The binder, an antibody Fv, covers a surface of Nuclear receptor 2C2-associated protein made mostly of loops, with a little helix and strand. Exposed phenylalanines lie there among glycines and polar or charged side chains. All structures and outcomes here are computed, and no experiment supports them.

Target sequence: MKNFKCRVSSVQNRAVKMFGSKYMFDNNEETCWSSDQGCPQWVELQSENGEKRISSFSIQFQGGFAGKDCVLEVKSSDSSDIISEPFYPEDVNTLQHFTLKTPKKGETFIFRFISSTDFFGRVVIYKLDVNED

Starting design: VH: EVQLVESGAEVKKPGASVKVSCKASGYTFTKFPTTWVRQAPGQGLEWMGWIYAGDGRTNYAQRLQGRVTMTTDTSTSTAYMELRSLRSDDTAVYYCARLVYGFPGNSEEDDEPWGQGTLVTVSS VL: DIQMTQSPSSLSASVGDRVTITCRASQSVRKNVNWYQQKPGKAPKLLISAAYFLQSGVPSRFSGSGSGTDFTLTISSLQPDDFATYYCQQWLNKKFTFGQGTKLEIK

Predicted structure:
């Protein structure tokens, strides 16, 4: 993810070298971010180069560990308001594409997984990709 | 001590139903799914499905869809598996288990208790 | 549902032999495979989780490998306690399907 700094809510057993956030962006289907237990889990993308406008995104979960009730939250530098849009992934292993109802502009983009298809609230992501306008 | 204790052996006629119980102890029953696996004599393991006691969600093997019902009683920490319209090829040992899945490193999930198995014999 | 096919279905071997059992999934299950040992009259025992990870108390002569569709259980130096039936099991999408089993017998 060029020009974004990524943070995540948790990493399973704090094992960053094995399951850290970078494994969502390395184009390697063998590697993933794996969260710890509990809801919610989240991925934060913070722009390093001013505001970005995104129109769509793609997520590849592991089936059985997918976000269920999810929301994209967008925060800009010039407003205290948070713009949000819910999204509802399928519980599958394939890359899923999500088109926003309207493009969202901001500096901080938070993919919040309010619930998970895992009984312990874990989320596993192999790939996360955002599409700028 | 984490344990799963199943009900006793059963002999049934074709067309009948059977309901096997699985009493859990030593862990928070509503936190985990309970899985049912059967094994016909001399055969391999066949996954039947699971039930999550926290909210009652189930997932059944496609081959058994329509004939199996799984339920729980959270007040007694007991899971139940009912198989209907029994045939002779349903003769098997029926296990309940708390299966391990996912990536390792969560200590509470590292133990995988199995029940002792319940023999159900279907014969005319 | 995903099918898991084990090879061989049975195997005769001697104490001290290196044994390899394979499992093939009908579609990619990534690393979502467990290996089980079962002795007659007993419930299965989990040996390896997530293709690679030895369960506590399992001897280091057991190892697992693979990803995607092809998986291997290896016993590096067979011991008398290792004669049993072995199953692979996938857990993708919280559907738990087993291979048909590999019976390992003393030669």
């Amino acid at each position: 993810m060029k020009n974004f700094k990524c943070r995540v809510s948790s990493v399973q057993n704090r094992a960053v070298k094995m399951f850290g956030s970078k494994y969502m962006f390395d184009n390697n289907e063998e590697t993933c971010w794996s969260s710890d237990q509990g809801c919610p889990q989240w991925v934060e993308l913070q722009s390093e180069n001013g505001e970005k406008r995104i129109s769509s995104f793609s997520i590849q979960f592991q089936g059985g560990f997918a976000g269920k009730d999810c929301v994209l939250e967008v925060k800009s530098s010039d407003s205290s308001d948070i713009i949000s849009e819910p999204f509802y992934p399928e519980d599958v292993n394939t890359l899923q594409h999500f088109t926003l109802k309207t493009p969202k502009k901001g500096e901080t983009f938070i993919f919040r997984f309010i619930s998970s298809t895992d009984f312990f609230g874990r989320v596993v992501i192999y790939k996360l990709d955002v599409n700028e306008d | 001590e984490v344990q799963l204790v199943e009900s006793g052996a059963e002999v049934k006629k074709p067309g009948a139903s059977v309901k096997v119980s699985c009493k859990a102890s030593g862990y928070t029953f509503t936190k985990f799914p309970t899985t049912w696996v059967r094994q016909a004599p001399g055969q391999g393991l066949e996954w039947m499905g699971w039930i999550y006691a926290g909210d009652g969600r189930t997932n059944y093997a496609q081959r058994l869809q329509g004939r199996v019902t799984m339920t729980t009683d959270t007040s007694t920490s007991t899971a139940y598996m009912e198989l209907r319209s029994l045939r002779s090829d349903d003769t098997a040992v029926y296990y309940c288990a708390r299966l391990v899945y996912g990536f390792p490193g969560n200590s509470e999930e590292d133990d995988e208790p199995w029940g002792q198995g319940t023999l159900v014999t279907v014969s005319s | 549902d995903i099918q898991m096919t084990q090879s061989p279905s049975s195997l005769s071997a001697s104490v001290g032999d290196r044994v390899t059992i394979t499992c093939r999934a009908s579609q990619s299950v990534r690393k979502n495979v467990n290996w089980y040992q079962q002795k007659p009259g007993k419930a299965p025992k989990l040996l390896i989780s997530a293709a690679y990870f030895l369960q506590s108390g399992v001897p280091s002569r057991f190892s697992g490998s693979g990803s995607g569709t092809d998986f291997t259980l290896t016993i590096s130096s067979l011991q008398p306690d290792d004669f049993a039936t072995y199953y692979c099991q996938q857990w993708l999408n919280k559907k738990f399907t087993f291979g048909q089993g590999t019976k390992l017998e003393i030669k």

Numbering runs sequentially along each chain and follows no antibody scheme. Binder residues are marked VH or VL, and unmarked residues belong to the target. The starting design is the first lead.

## Trial 1: VH 103

VH Phe103Glu replaces a CDR-H3 ring that rests on Phe19 and Cys32, while its backbone hydrogen-bonds to Gln12. The variant comes out far behind in the prediction and cannot be placed reliably on the target. A carboxylate probably suits this nonpolar patch poorly.

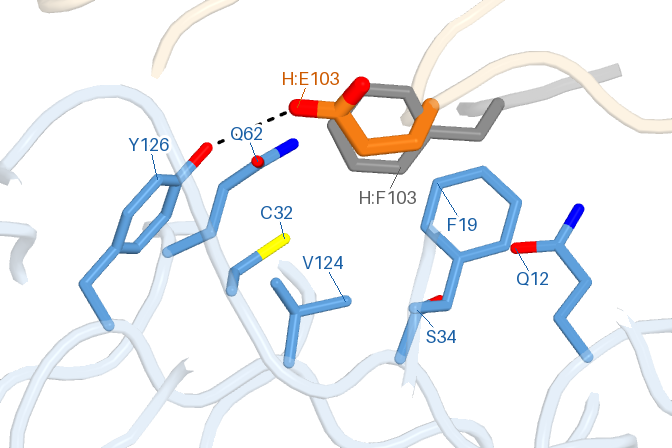
VH Phe103Glu near Gln12, Phe19 and Cys32, with the old side chain gray, the new one orange and target residues blue. In every panel, a dashed line is a polar contact in that particular model; a bond that most other predictions lack is treated as absent in the text.

## Trial 2: VL 92

VL Leu92Asp changes a CDR-L3 residue lying against the target's Asn93. Predicted affinity is higher, and this becomes the current lead. The aspartate keeps that contact and hydrogen-bonds to Gln62 and Asn93, although VL Asn93 loses its own bond to the latter. These amides likely prefer an acceptor to a hydrocarbon.

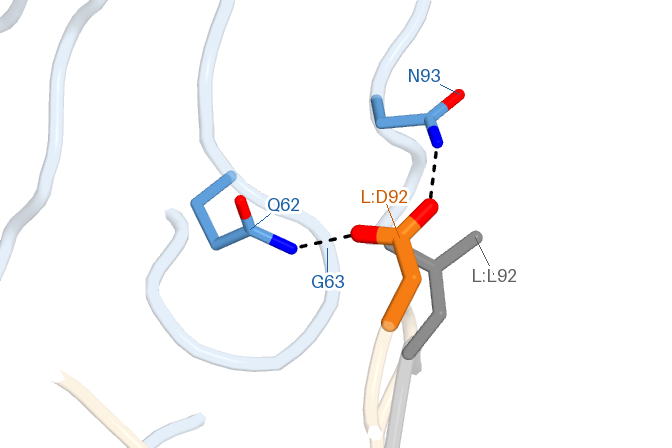
VL Leu92Asp with Gln62, Gly63 and Asn93.

## Trial 3: VH 102 and 105

VH Gly102Phe/Gly105Asp replaces two CDR-H3 glycines, the first grazing Phe65 and the second bonding to Asn13 through its backbone. The pair is predicted to be neutral and is not kept. The phenylalanine meets Phe65 and the aspartate forms a salt bridge with Arg122, but looser packing around Phe119 may offset these gains.

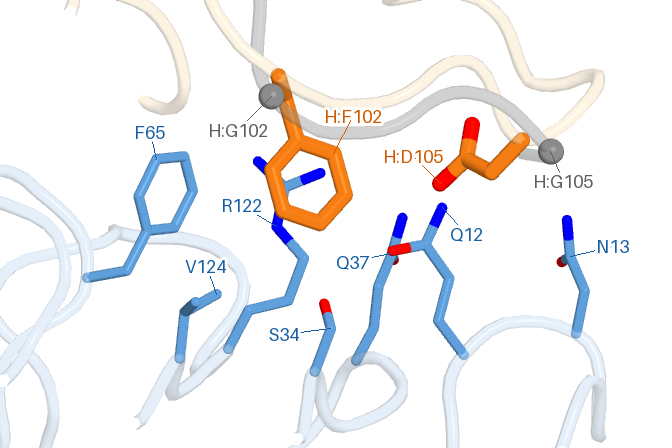
VH Gly102Phe/Gly105Asp with Gln12, Asn13, Phe65 and Arg122.

## Trial 4: VL 28

VL Ser28Lys lengthens a CDR-L1 residue that only brushes Asn93. It comes out behind the current lead in the prediction. The lysine pairs with Glu29, but the backbone hydrogen bond between VL Asn93 and Gly63 disappears. An exposed salt bridge may be worth little here.

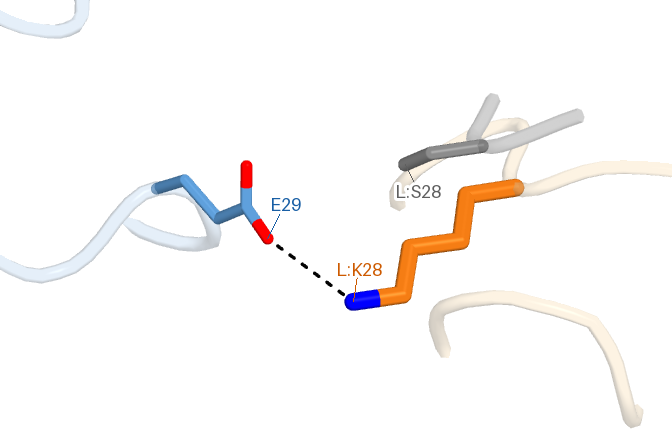
VL Ser28Lys beside Glu29.

## Trial 5: VH 32

VH Phe32Asn removes a CDR-H1 ring that sits against Phe120. Predicted affinity is lower. The asparagine still reaches Phe120, though a small amide probably covers it less well. The backbone bond to Gly63 is lost here too.

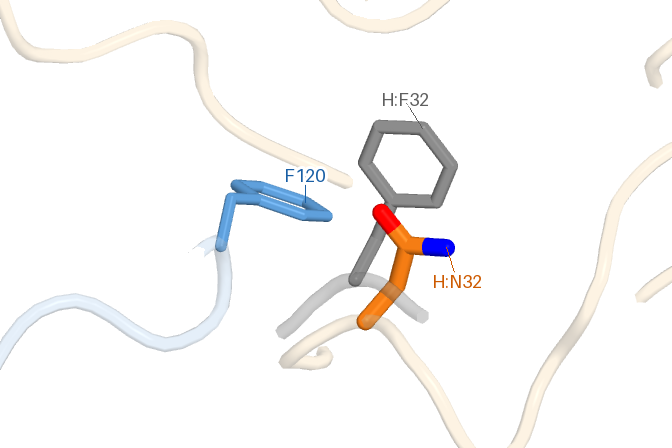
VH Phe32Asn beside Phe120.

## Trial 6: VL 28

VL Ser28Trp puts a large ring in place of the serine at the fringe of Asn93. The swap is predicted to be strongly deleterious. Tryptophan adds no real contact, while the Gly63 bond and packing on Met18 and Glu30 vanish. Its bulk may shift how VL sits.

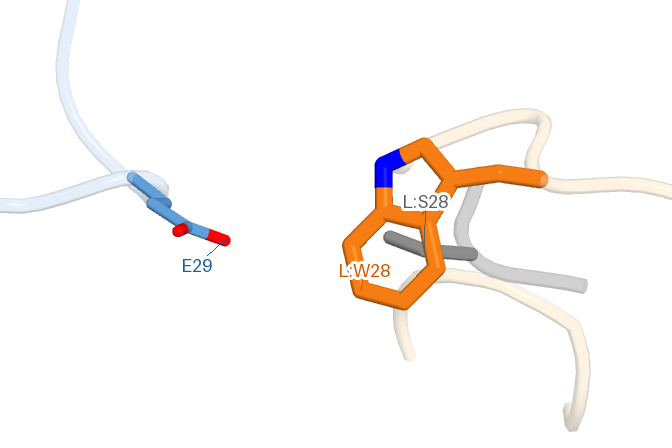
VL Ser28Trp near Glu29.

## Trial 7: VL 31

VL Lys31Arg alters a CDR-L1 residue that lies against Glu30 and hydrogen-bonds to its backbone. Predicted affinity is about unchanged, so the lysine stays. Arginine makes only glancing contact with Glu30, a loss perhaps balanced by a new bond from VL Asn93 to the Asp91 backbone.

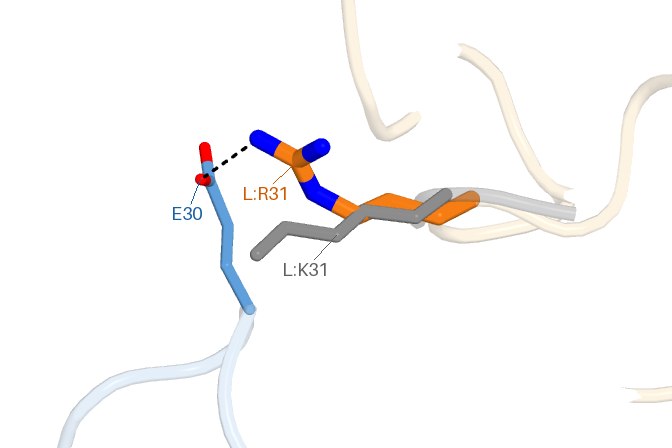
VL Lys31Arg beside Glu30.

## Trial 8: VH 104 and VL 31

VH Pro104Ala/VL Lys31Glu changes a CDR-H3 proline whose backbone bonds to Gln12, along with the lysine at Glu30. The prediction puts the pair far behind, with no dependable binding geometry. Repulsion from Glu30 and a more flexible loop are both plausible causes, and this trial cannot separate them.

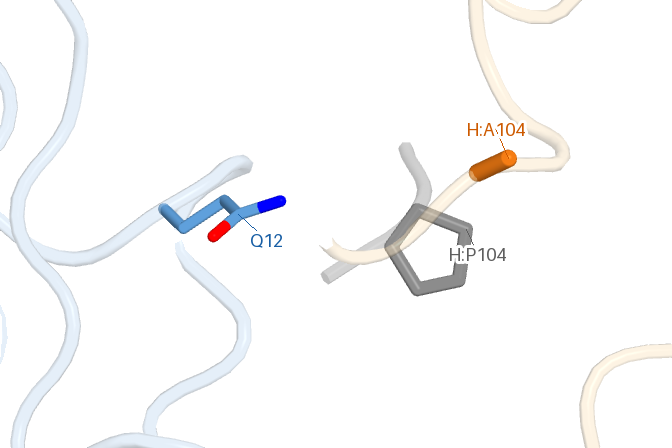
VH Pro104Ala near Gln12, with the variant laid onto the earlier design's pose.

## Trial 9: VH 52 and VL 28

VH Tyr52Leu/VL Ser28Asn replaces a CDR-H2 ring on Phe119 and the serine near Asn93. Predicted affinity is much lower. Leucine still contacts Phe119 and asparagine skims Glu29 and Glu30, but hydrogen bonds to the Gly63 and Thr117 backbones are lost. Either swap could be responsible.

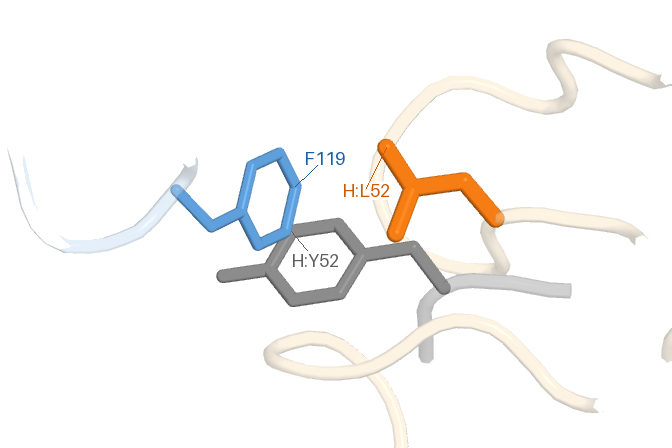
VH Tyr52Leu beside Phe119.

## Trial 10: VL 92

VL Asp92Met replaces the aspartate bonded to Gln62 and Asn93. It is predicted to be deleterious. Methionine touches Asn93 but makes neither bond, and new bonds to Asn93 from other VL residues apparently do not compensate. Leucine and methionine both trail aspartate, suggesting a preference for a hydrogen-bond acceptor.

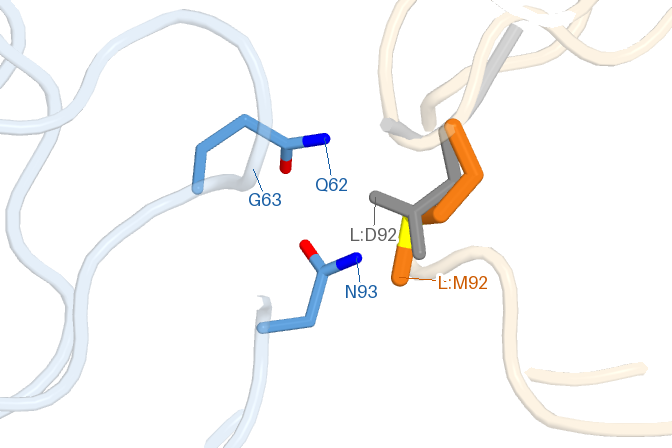
VL Asp92Met with Gln62, Gly63 and Asn93.

## Trial 11: VH 104

VH Pro104Ile again changes the proline whose backbone bonds to Gln12. The variant comes out ahead in the prediction and becomes the current lead. Isoleucine nestles against Gln12, Asn13 and Phe19, while VH Phe103 gives up its contacts with Gln12, Phe19 and Cys32. New bonds also reach Thr117 and Arg122, so the gain may reflect a resettled loop as well as added nonpolar contact.

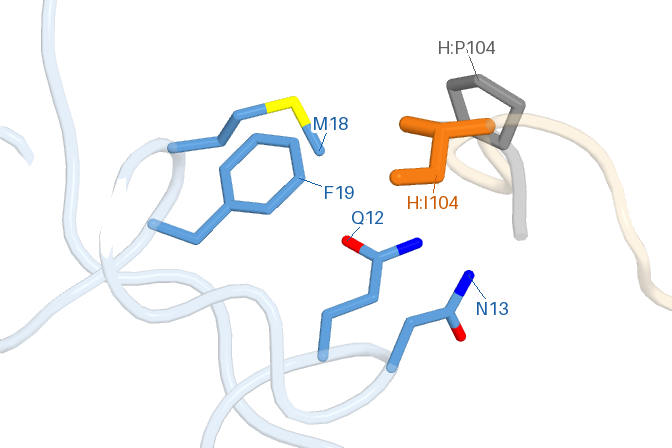
VH Pro104Ile with Gln12, Asn13, Met18 and Phe19.

## Trial 12: VL 30 and 91

VL Arg30Lys/Trp91Asp changes a CDR-L1 arginine that lies on Tyr126 and bonds to the Glu29 backbone, plus a CDR-L3 tryptophan resting on Phe65. Predicted affinity is far lower, and no trustworthy complex emerges. Putting a charge against Phe65 looks the harsher change, though neither swap is tested alone.

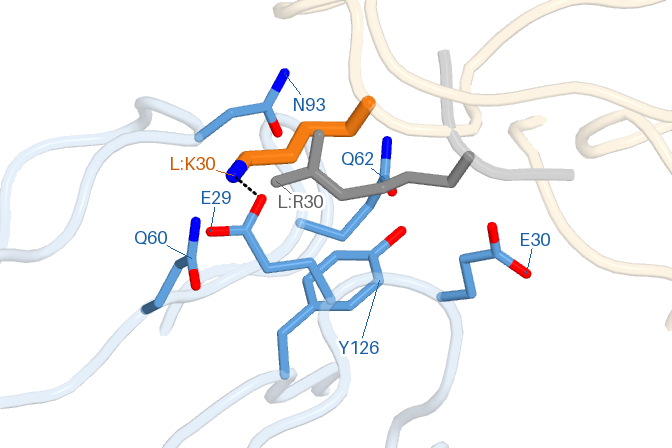
VL Arg30Lys with Glu29, Gln62, Asn93 and Tyr126.

## Trial 13: VL 94

VL Lys94Arg alters a CDR-L3 lysine that, in the current lead, runs along Gly63 and Gly64 and engages Asp91 through both a salt bridge and a hydrogen bond to its backbone. The swap is predicted to be strongly deleterious. Arginine keeps the salt bridge but loses that hydrogen bond and the Gly63 contact, so shape seems to matter as well as charge.

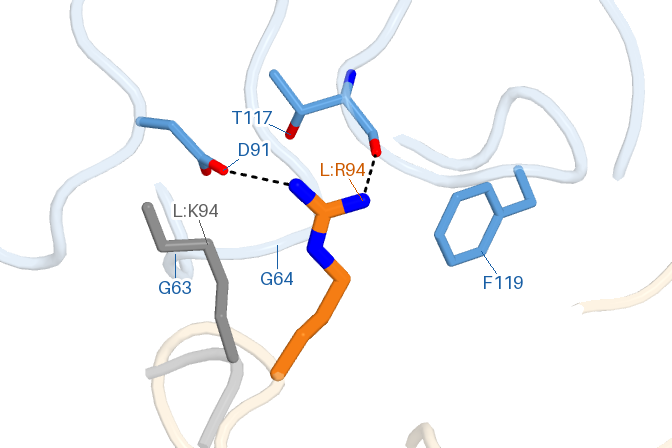
VL Lys94Arg with Gly63, Gly64 and Asp91.

## Trial 14: VH 105 and VL 30

VH Gly105Leu/VL Arg30Lys replaces a glycine now just skirting Asn13 and the arginine at Glu29 and Tyr126. Predicted affinity is higher, and both swaps pass into the current lead. Leucine covers Asn13, Met18 and Phe19, and lysine bonds to Gln62 and Asn93 while staying on Tyr126. VH Phe103 also regains its original contacts. The credit cannot be divided, but the result points to VL Trp91Asp as the likelier problem in trial 12.

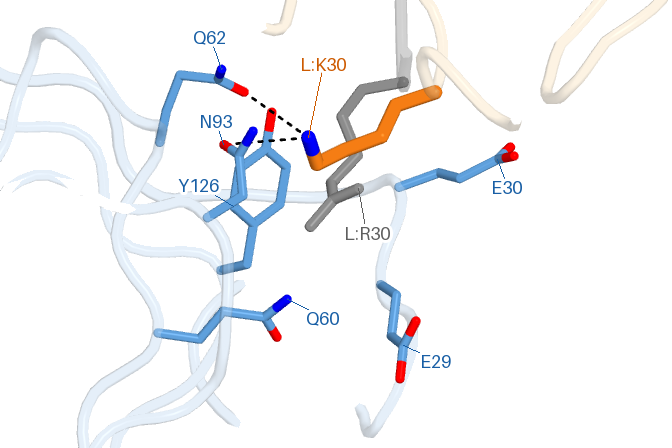
VL Arg30Lys among Glu29, Gln62, Asn93 and Tyr126.

## Trial 15: VH 105 and VL 31

VH Leu105Trp/VL Lys31Arg enlarges the leucine on Asn13, Met18 and Phe19 and the lysine on Glu30. The pair comes out behind in the prediction. Tryptophan extends to Ala15 and arginine bonds to the Glu30 backbone, but VL Lys30 loses its bond to Gln62. Since the arginine was neutral on an earlier lead, the tryptophan's bulk is the likelier cause.

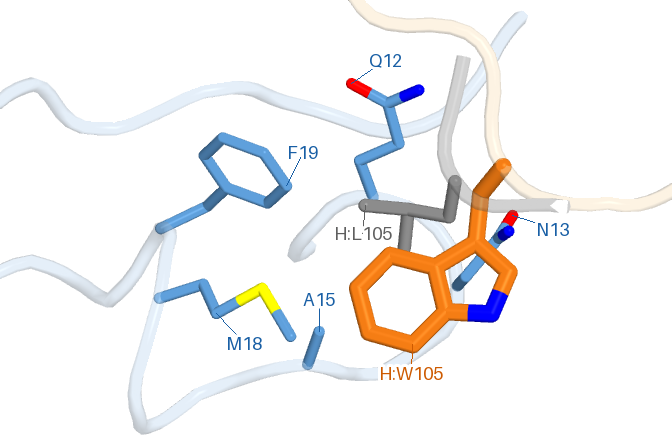
VH Leu105Trp with Asn13, Ala15, Met18 and Phe19.

## Trial 16: VH 102

VH Gly102Glu adds a charge at the glycine grazing Phe65. Predicted affinity is much lower, and the binding mode becomes uncertain. Phenylalanine was accommodated here in trial 3, so burying a carboxylate is a more likely problem than size alone.

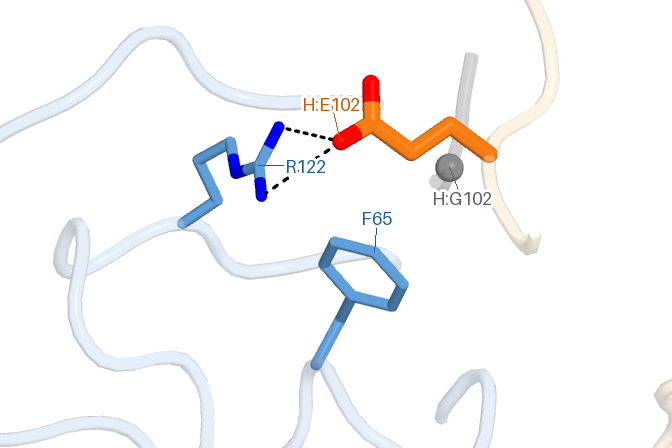
VH Gly102Glu near Phe65 and Arg122.

## Trial 17: VL 94

VL Lys94Gly removes the side chain that spans Gly63, Gly64 and Asp91. The variant falls far behind in the prediction, with no reliable placement. Glycine can supply neither the packing nor the charge, and it may also loosen CDR-L3.

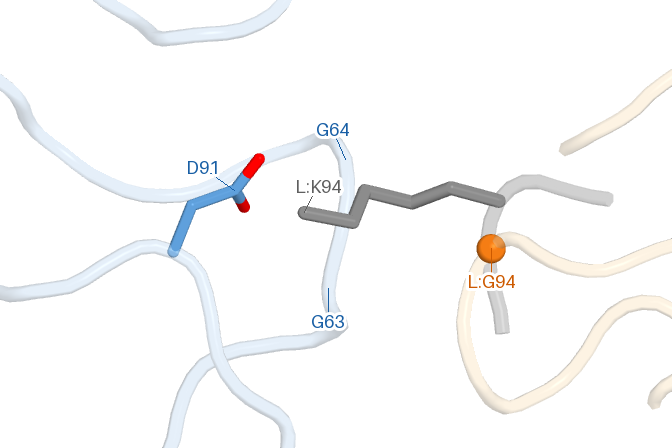
VL Lys94Gly with Gly63, Gly64 and Asp91.

## The best design and what the target wants

The lead from trial 14 is the best overall. It carries VH Pro104Ile/Gly105Leu and VL Arg30Lys/Leu92Asp, has a confidently modelled interface, and comes out far ahead of the start in the prediction.

Final design: VH: EVQLVESGAEVKKPGASVKVSCKASGYTFTKFPTTWVRQAPGQGLEWMGWIYAGDGRTNYAQRLQGRVTMTTDTSTSTAYMELRSLRSDDTAVYYCARLVYGFILNSEEDDEPWGQGTLVTVSS VL: DIQMTQSPSSLSASVGDRVTITCRASQSVKKNVNWYQQKPGKAPKLLISAAYFLQSGVPSRFSGSGSGTDFTLTISSLQPDDFATYYCQQWDNKKFTFGQGTKLEIK

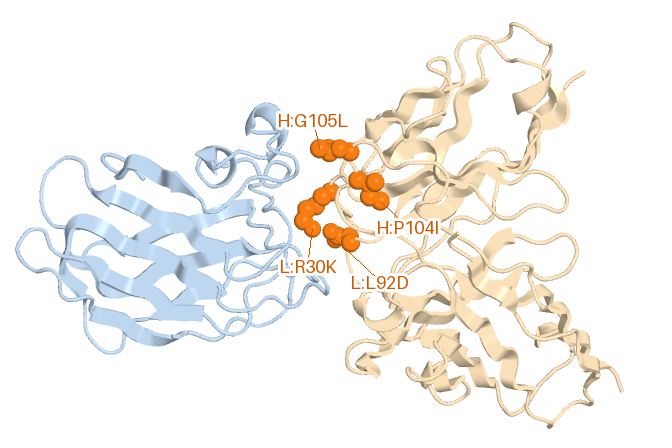
The whole final complex, with the target pale blue, the binder pale orange and side chains that differ from the start as orange spheres.

The predictions favor nonpolar cover for the target's phenylalanines. VH Phe32 sits on Phe120, and VH Trp50, Tyr52 and Tyr101 gather around Phe119. VH Tyr101 and VL Trp91 meet Phe65, while VH Phe103 covers Phe19 and Cys32. Toward Met18 and Phe19, medium aliphatic side chains at VH 104 and 105 are favored, although the leucine was only introduced alongside another swap.

On the polar side, the predictions favor an acceptor such as aspartate at VL 92 for Gln62 and Asn93, with VL Lys30 bonding to the same pair. They also favor lysine specifically at VL 94 for Asp91, and accept either lysine or arginine at VL 31 beside Glu30.

They disfavor acids at VH 102 and 103, and probably at VL 31 and 91. Enlarging VL Ser28, replacing VH Phe32 with a small polar residue and perhaps putting tryptophan at VH 105 are also best avoided. Neither a new salt bridge nor extra contact is enough in itself to raise predicted affinity.